# Side-chain swaps in a minibinder for a zinc ribbon protein

A small helical binder must cover a surface where oily side chains lie beside charged and polar ones, burying the former without stranding the latter from water or a bonding partner. Here that surface belongs to a zinc ribbon domain-containing protein from Eubacteriales, possibly represented by only one domain, and the binder has 64 residues. Each reported effect is judged from a predicted interface, so structures and outcomes alike are computed rather than measured.

Target sequence: MKEALLELRKKYGLSQYSMAQKLYVTRQAVSRWECGETVPNLETLKRISTQFEIGLNELLGIPLTGICQSCGMPLSQETFAQEDESSLNQNYCKWCYENGDFITDCTMDEMVEQCIPHMGWEDNDKCREFLKGVMVNLERWK

Starting binder: MSAAVEISEELFFLVAMDEDPRELIAFLERIARESPSEEDRELGQYVANIMKEALRKEEEEANQ

Every candidate is built on the baseline, the best design so far, and compared with it. All swaps are in the binder.

## V15L+E61D

V15, in the binder's first helix, rests against target S49, L56 and F130, while E61, in the third, hydrogen-bonds to target N41. With V15L+E61D, the complex is predicted to be less stable. No reliable pose emerges. Leucine may crowd its site, or the shorter aspartate may fall short of N41.

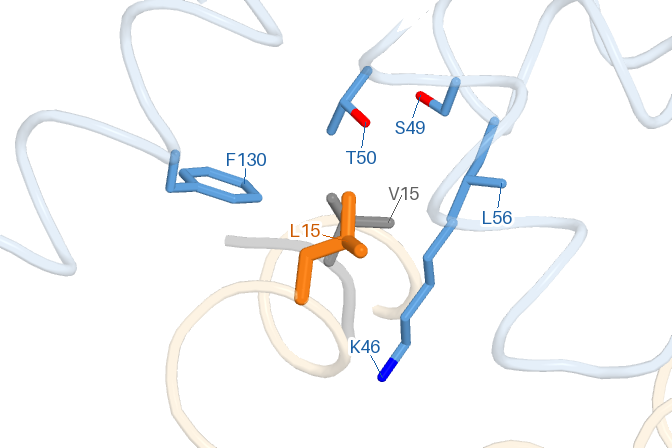
V15L near target S49, L56 and F130, with the old side chain gray, the new one orange and target residues blue. Each close-up shows one of several predicted models, with close polar atoms joined by dashes; some don't hold up in repeat predictions, and the text doesn't count them.

## L11I+A16L

In the first helix, L11 lies against target L56, N57 and L60, and A16 grazes target W121 and F130. The L11I+A16L variant is expected to bind worse. Its placement is uncertain, but branching next to the backbone at 11 or added bulk at 16 could spoil the fit.

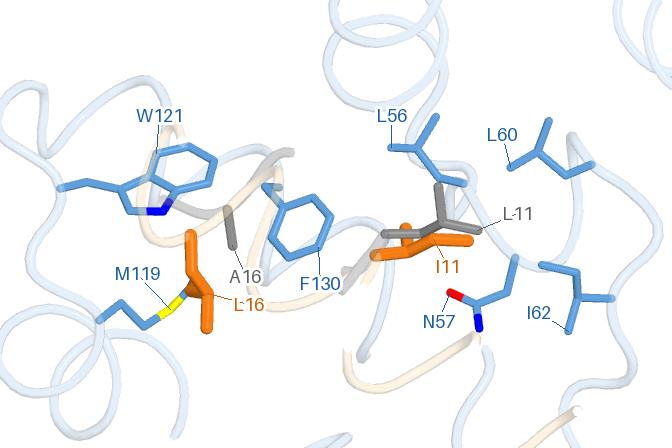
L11I+A16L among target L56, N57, L60, W121 and F130.

## L14A+A54N

First-helix L14 leans on target K46. Third-helix A54 meets target N41 and forms a backbone-to-backbone hydrogen bond with target L42. L14A+A54N is likely to be highly detrimental to binding. The pose is unresolved; alanine may uncover the lysine's hydrocarbon stem, and asparagine may be too large where the backbones meet.

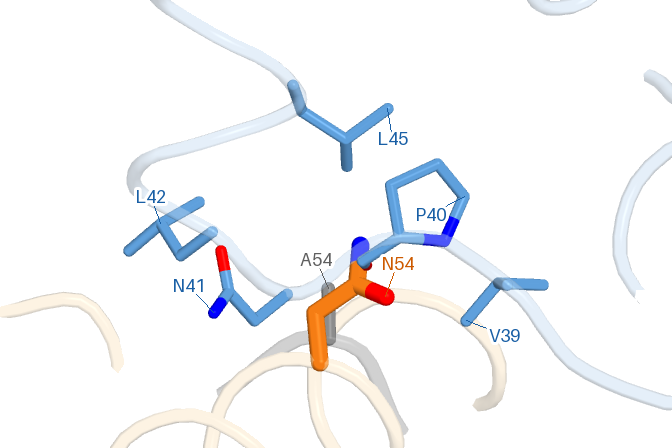
A54N laid onto the earlier design's pose, near target N41 and L42.

## E9K+A54N

E9, in the first helix, has no steady target contact, whereas A54 sits close to target N41 and L42. E9K+A54N yields a binder predicted to grip much less firmly. Again no pose is dependable. The recurrence of A54N suggests crowding at 54, although the charge reversal at 9 may contribute.

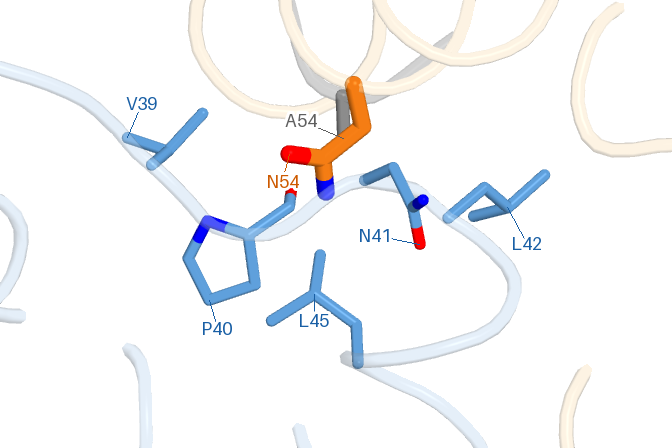
A54N laid onto the earlier design's pose, beside target V39, N41 and L42.

## M1Q+A4N

The binder's M1 makes no lasting contact, and first-helix A4 only brushes target I62, P63 and L64. For predicted binding, M1Q+A4N is very harmful. The variant has no well-defined pose, and such sparse original contacts do not explain the loss.

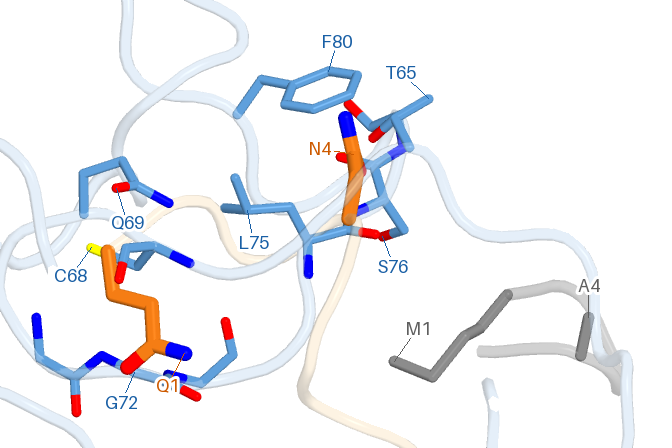
M1Q+A4N laid onto the earlier design's pose, near target T65, G72 and M73.

## E9F+M51L

E9 holds nothing on the target, and third-helix M51 just reaches target L42. With E9F+M51L, the modelled complex is far more stable, and this candidate becomes the baseline.

F9 settles against target I67 and V134, while L51 has no steady contact. Binder V5 also gains target I67, and binder F12 gains target N57 and L64. Replacing a charge with an aromatic ring plausibly extends the buried hydrophobic surface, though neither swap is tested alone.

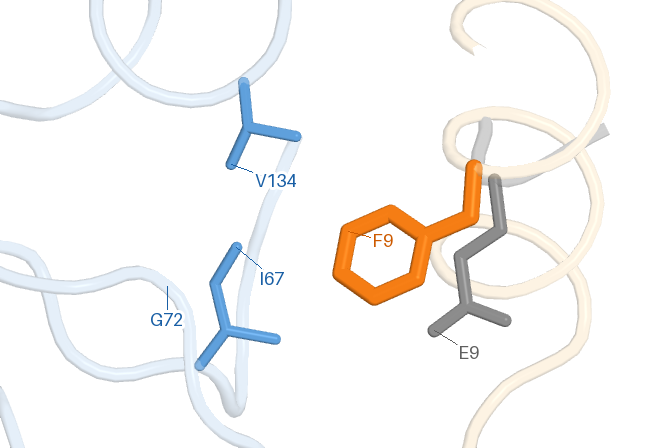
E9F near target I67, G72 and V134, with the old binder laid onto the new pose.

## L14Y+N63E

L14 contacts target K46, while N63, late in the third helix, has no regular partner. The L14Y+N63E variant is predicted to bind far worse. Y14 keeps K46 and E63 stays free, but binder F9 trades target I67 and V134 for M119. The larger ring may displace the first helix.

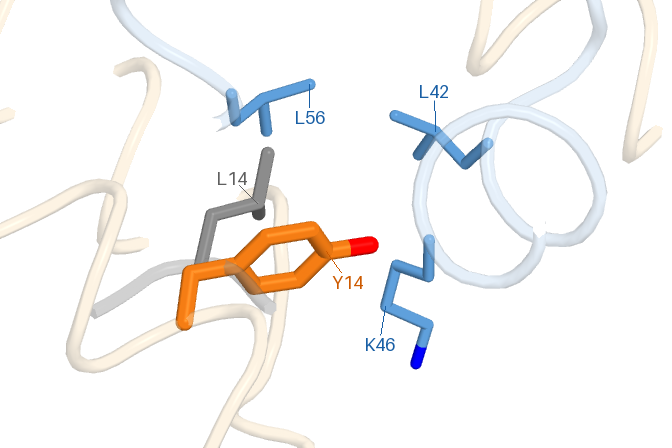
L14Y beside target L42, K46 and L56.

## L11V+E58L

L11 nestles against target L56 and L60. Third-helix E58 hydrogen-bonds to the backbone of target L42 and E43, despite sharing the latter's charge. L11V+E58L is likely to be strongly detrimental to binding. No trustworthy pose results. Valine may underfill its site, and leucine removes the charge repulsion but offers no side-chain hydrogen bonds.

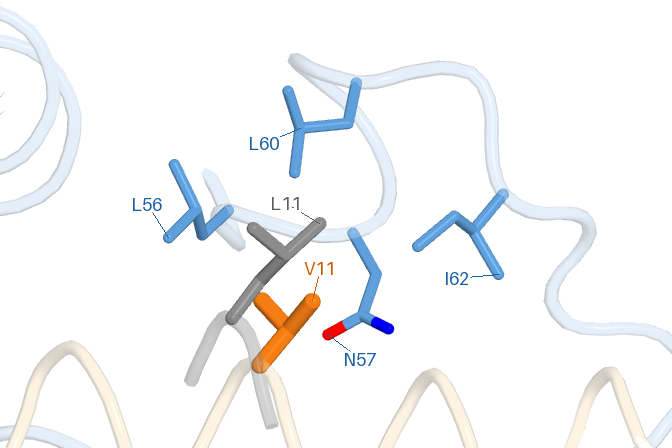
L11V near target L56, N57 and L60.

## A16T+L43V

A16 touches target E129 and F130, and its backbone hydrogen-bonds to target K126. Third-helix L43 meets target I62. A16T+L43V gives a much weaker predicted grip. V43 retains I62, but T16 loses steady contact and binder F9 leaves target I67 and V134. As with leucine earlier, position 16 may lack room for more than alanine.

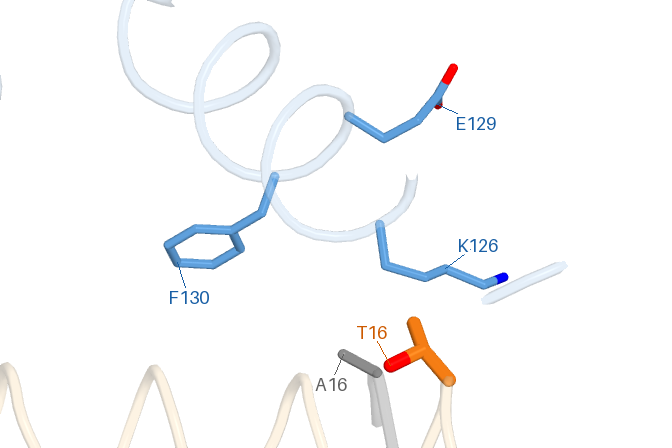
A16T beside target K126, E129 and F130.

## L11Y+E58P

L11 covers target L56 and L60, and E58 bonds to the target backbone at L42 and E43. L11Y+E58P is expected to harm binding severely. The pose is again uncertain. Tyrosine may overfill a site suited to leucine, while proline disrupts helices and cannot replace glutamate's hydrogen bonds.

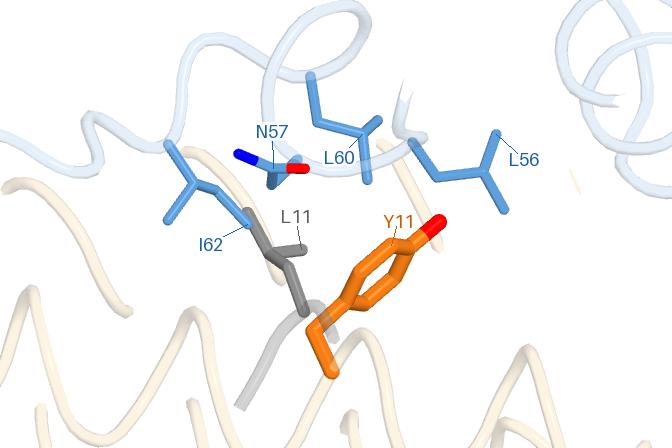
L11Y among target L56, N57, L60 and I62.

## F13R+E19D

First-helix F13 lies against target W121 and F130, and the backbone of loop residue E19 hydrogen-bonds to target K46. With F13R+E19D, the complex is predicted to be more stable, so both swaps enter the baseline.

R13 keeps both aromatic partners, while D19 has no steady contact. Binder M1, V5 and F9 gain target P74, L64 and F130 respectively, although binder A16 loses its bond to target K126. Arginine may suit this spot because its flat, charged tip can lie on aromatic rings while remaining partly in water; the share due to D19 is unknown.

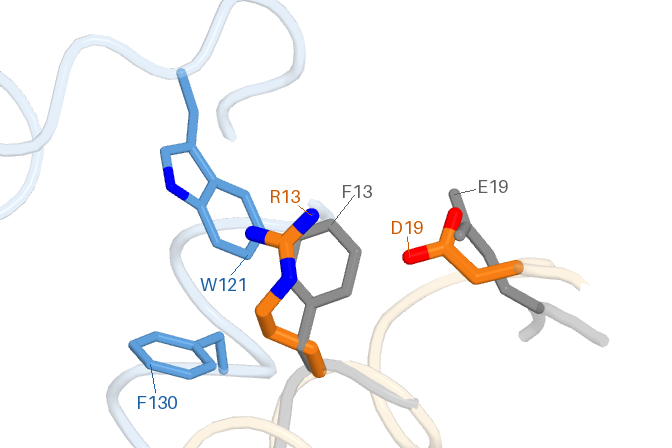
F13R+E19D, with target W121 and F130 drawn.

## L14I+E53Q

L14 rests on target K46 and third-helix E53 on target V39. The L14I+E53Q variant is expected to bind much more weakly. Both contacts fade to a graze, and binder F9 loses target V134. Since alanine and tyrosine also appear at 14 in poorer candidates, leucine's particular shape may matter.

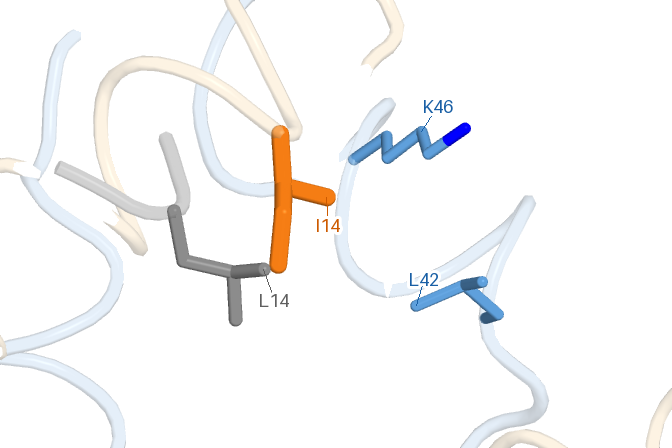
L14I next to target L42 and K46.

## Y46V+L55V

In the third helix, Y46 touches target L60 and hydrogen-bonds to its backbone, while L55 has no steady partner. Y46V+L55V is likely to be about neutral for binding, and the baseline stands. V46 gives up the target and V55 only skims target L42, suggesting that the tyrosine's bond is dispensable.

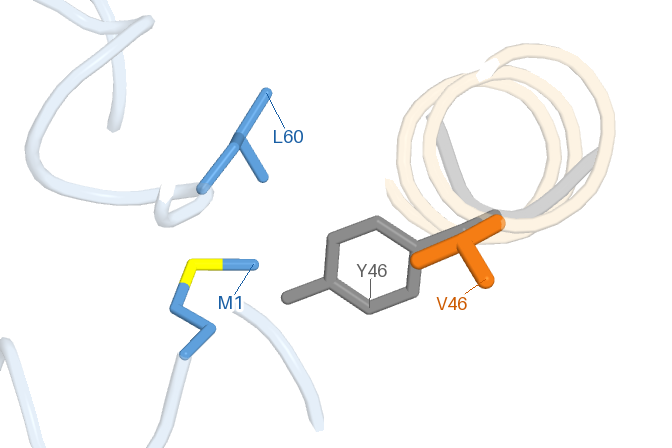
Y46V near the target's M1 and L60.

## V15L+K57I

V15 fits against target S49 and L56. Third-helix K57 touches target V39 and N41 and hydrogen-bonds to the V39 backbone. V15L+K57I yields a binder predicted to hold far less firmly.

I57 keeps its neighbors but loses the bond. L15 shifts to target K46, S49 and T50, while binder A16 leaves target E129 and F130. The extra carbon at 15 may push the end of the helix away.

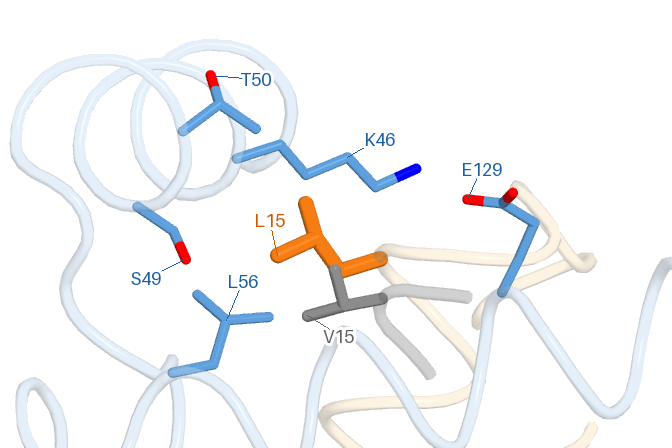
V15L among target K46, S49, T50 and L56.

## A4S+R13I

A4 skims target I62 and P63, and R13 lies on target W121 and F130. For modelled binding, A4S+R13I is very harmful. Both new residues keep those neighbors, but binder V5 loses target L64 and binder F9 loses target V134. Hydrophobic contact at 13 may be no substitute for arginine's reach and charge.

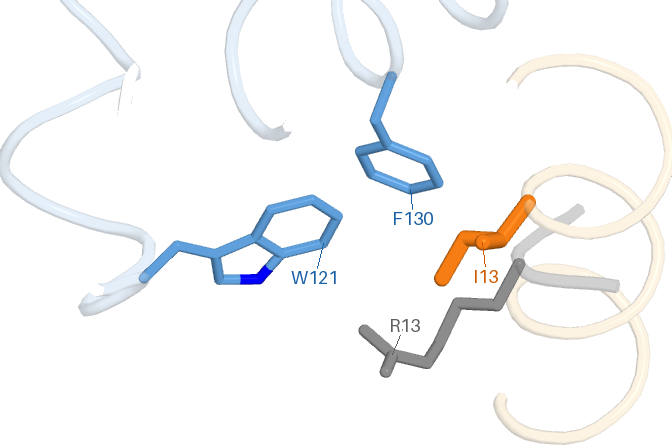
R13I against target W121 and F130.

## R13Y+P21E

R13 spans target W121 and F130, and P21, in the second helix, touches target L42. With R13Y+P21E, the predicted complex is far less stable. Y13 retains only W121. E21 still meets L42, but a charge probably suits that leucine less than proline's hydrocarbon ring does.

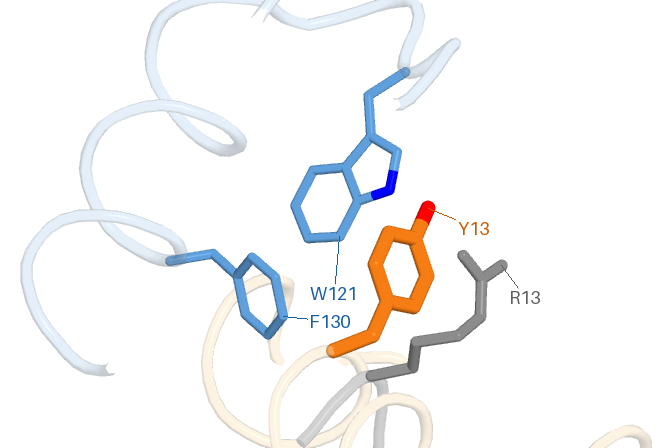
R13Y near target W121 and F130.

## F9I+R13F

F9 bridges target I67, F130 and V134, while R13 covers target W121 and F130. The F9I+R13F variant is predicted to bind far worse.

I9 now meets target W121 and F130, and F13 meets target W121 and K126. Binder F12 loses target N57, L64 and G133. Isoleucine seems too short to reach I67 and V134, though the simultaneous loss of arginine prevents a clean attribution.

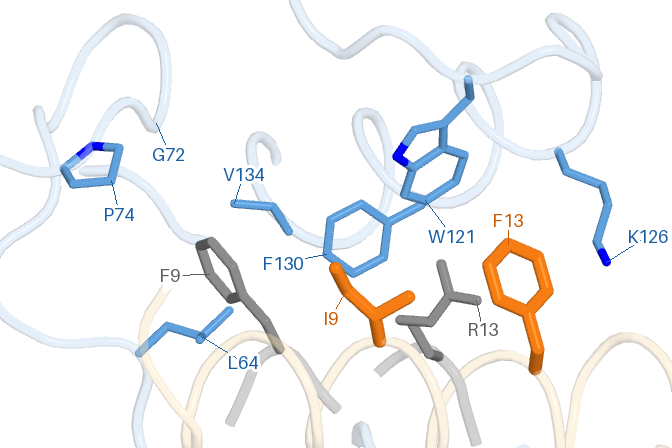
F9I+R13F among target W121, K126, F130 and V134.

## F12L+V15L

First-helix F12 contacts target N57, L64, F130, G133 and V134, and V15 contacts target S49 and L56. F12L+V15L is likely to be detrimental to binding. L12 exchanges target L64 for G55, while L15 adds target K46, which binder L14 loses. Reduced coverage at 12 or crowding at 15 could be responsible.

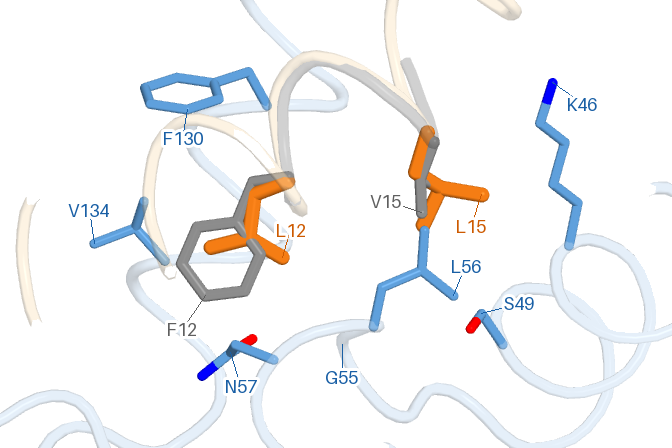
F12L+V15L near target K46, S49, L56, N57 and F130.

## What the target wants from a binder

The best design carries E9F+M51L and F13R+E19D. It has a confidently modelled interface and is predicted to bind far better than the start.

Final binder: MSAAVEISFELFRLVAMDDDPRELIAFLERIARESPSEEDRELGQYVANILKEALRKEEEEANQ

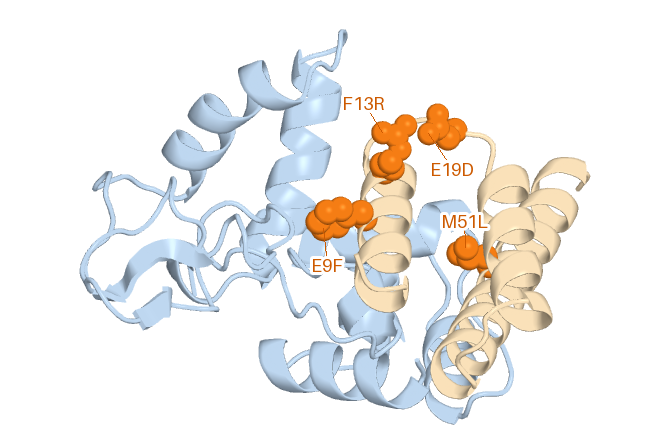
The final complex, with the target pale blue, the binder pale orange and side chains that differ from the start as orange spheres.

Because the swaps come in pairs, preferences at single positions remain inferences. The predictions favor a largely hydrophobic face on the binder's first helix: phenylalanines at 9 and 12 over the target surface formed by L64, I67, F130 and V134, leucine at 11 against target L56 and L60, and leucine at 14 against target K46. They favor compact valine at 15 and alanine at 16, and arginine over hydrophobic residues at 13, beside target W121 and F130.

In the binder's third helix, the predictions favor a small A54 where the backbones meet, with K57, E58 and E61 supplying hydrogen bonds along the target's stretch from V39 to E43. Binder Y46 appears replaceable. They disfavor added bulk at 15, 16 or 54, nonpolar replacements at 57 or 58, and even conservative substitutes for the leucines at 11 and 14.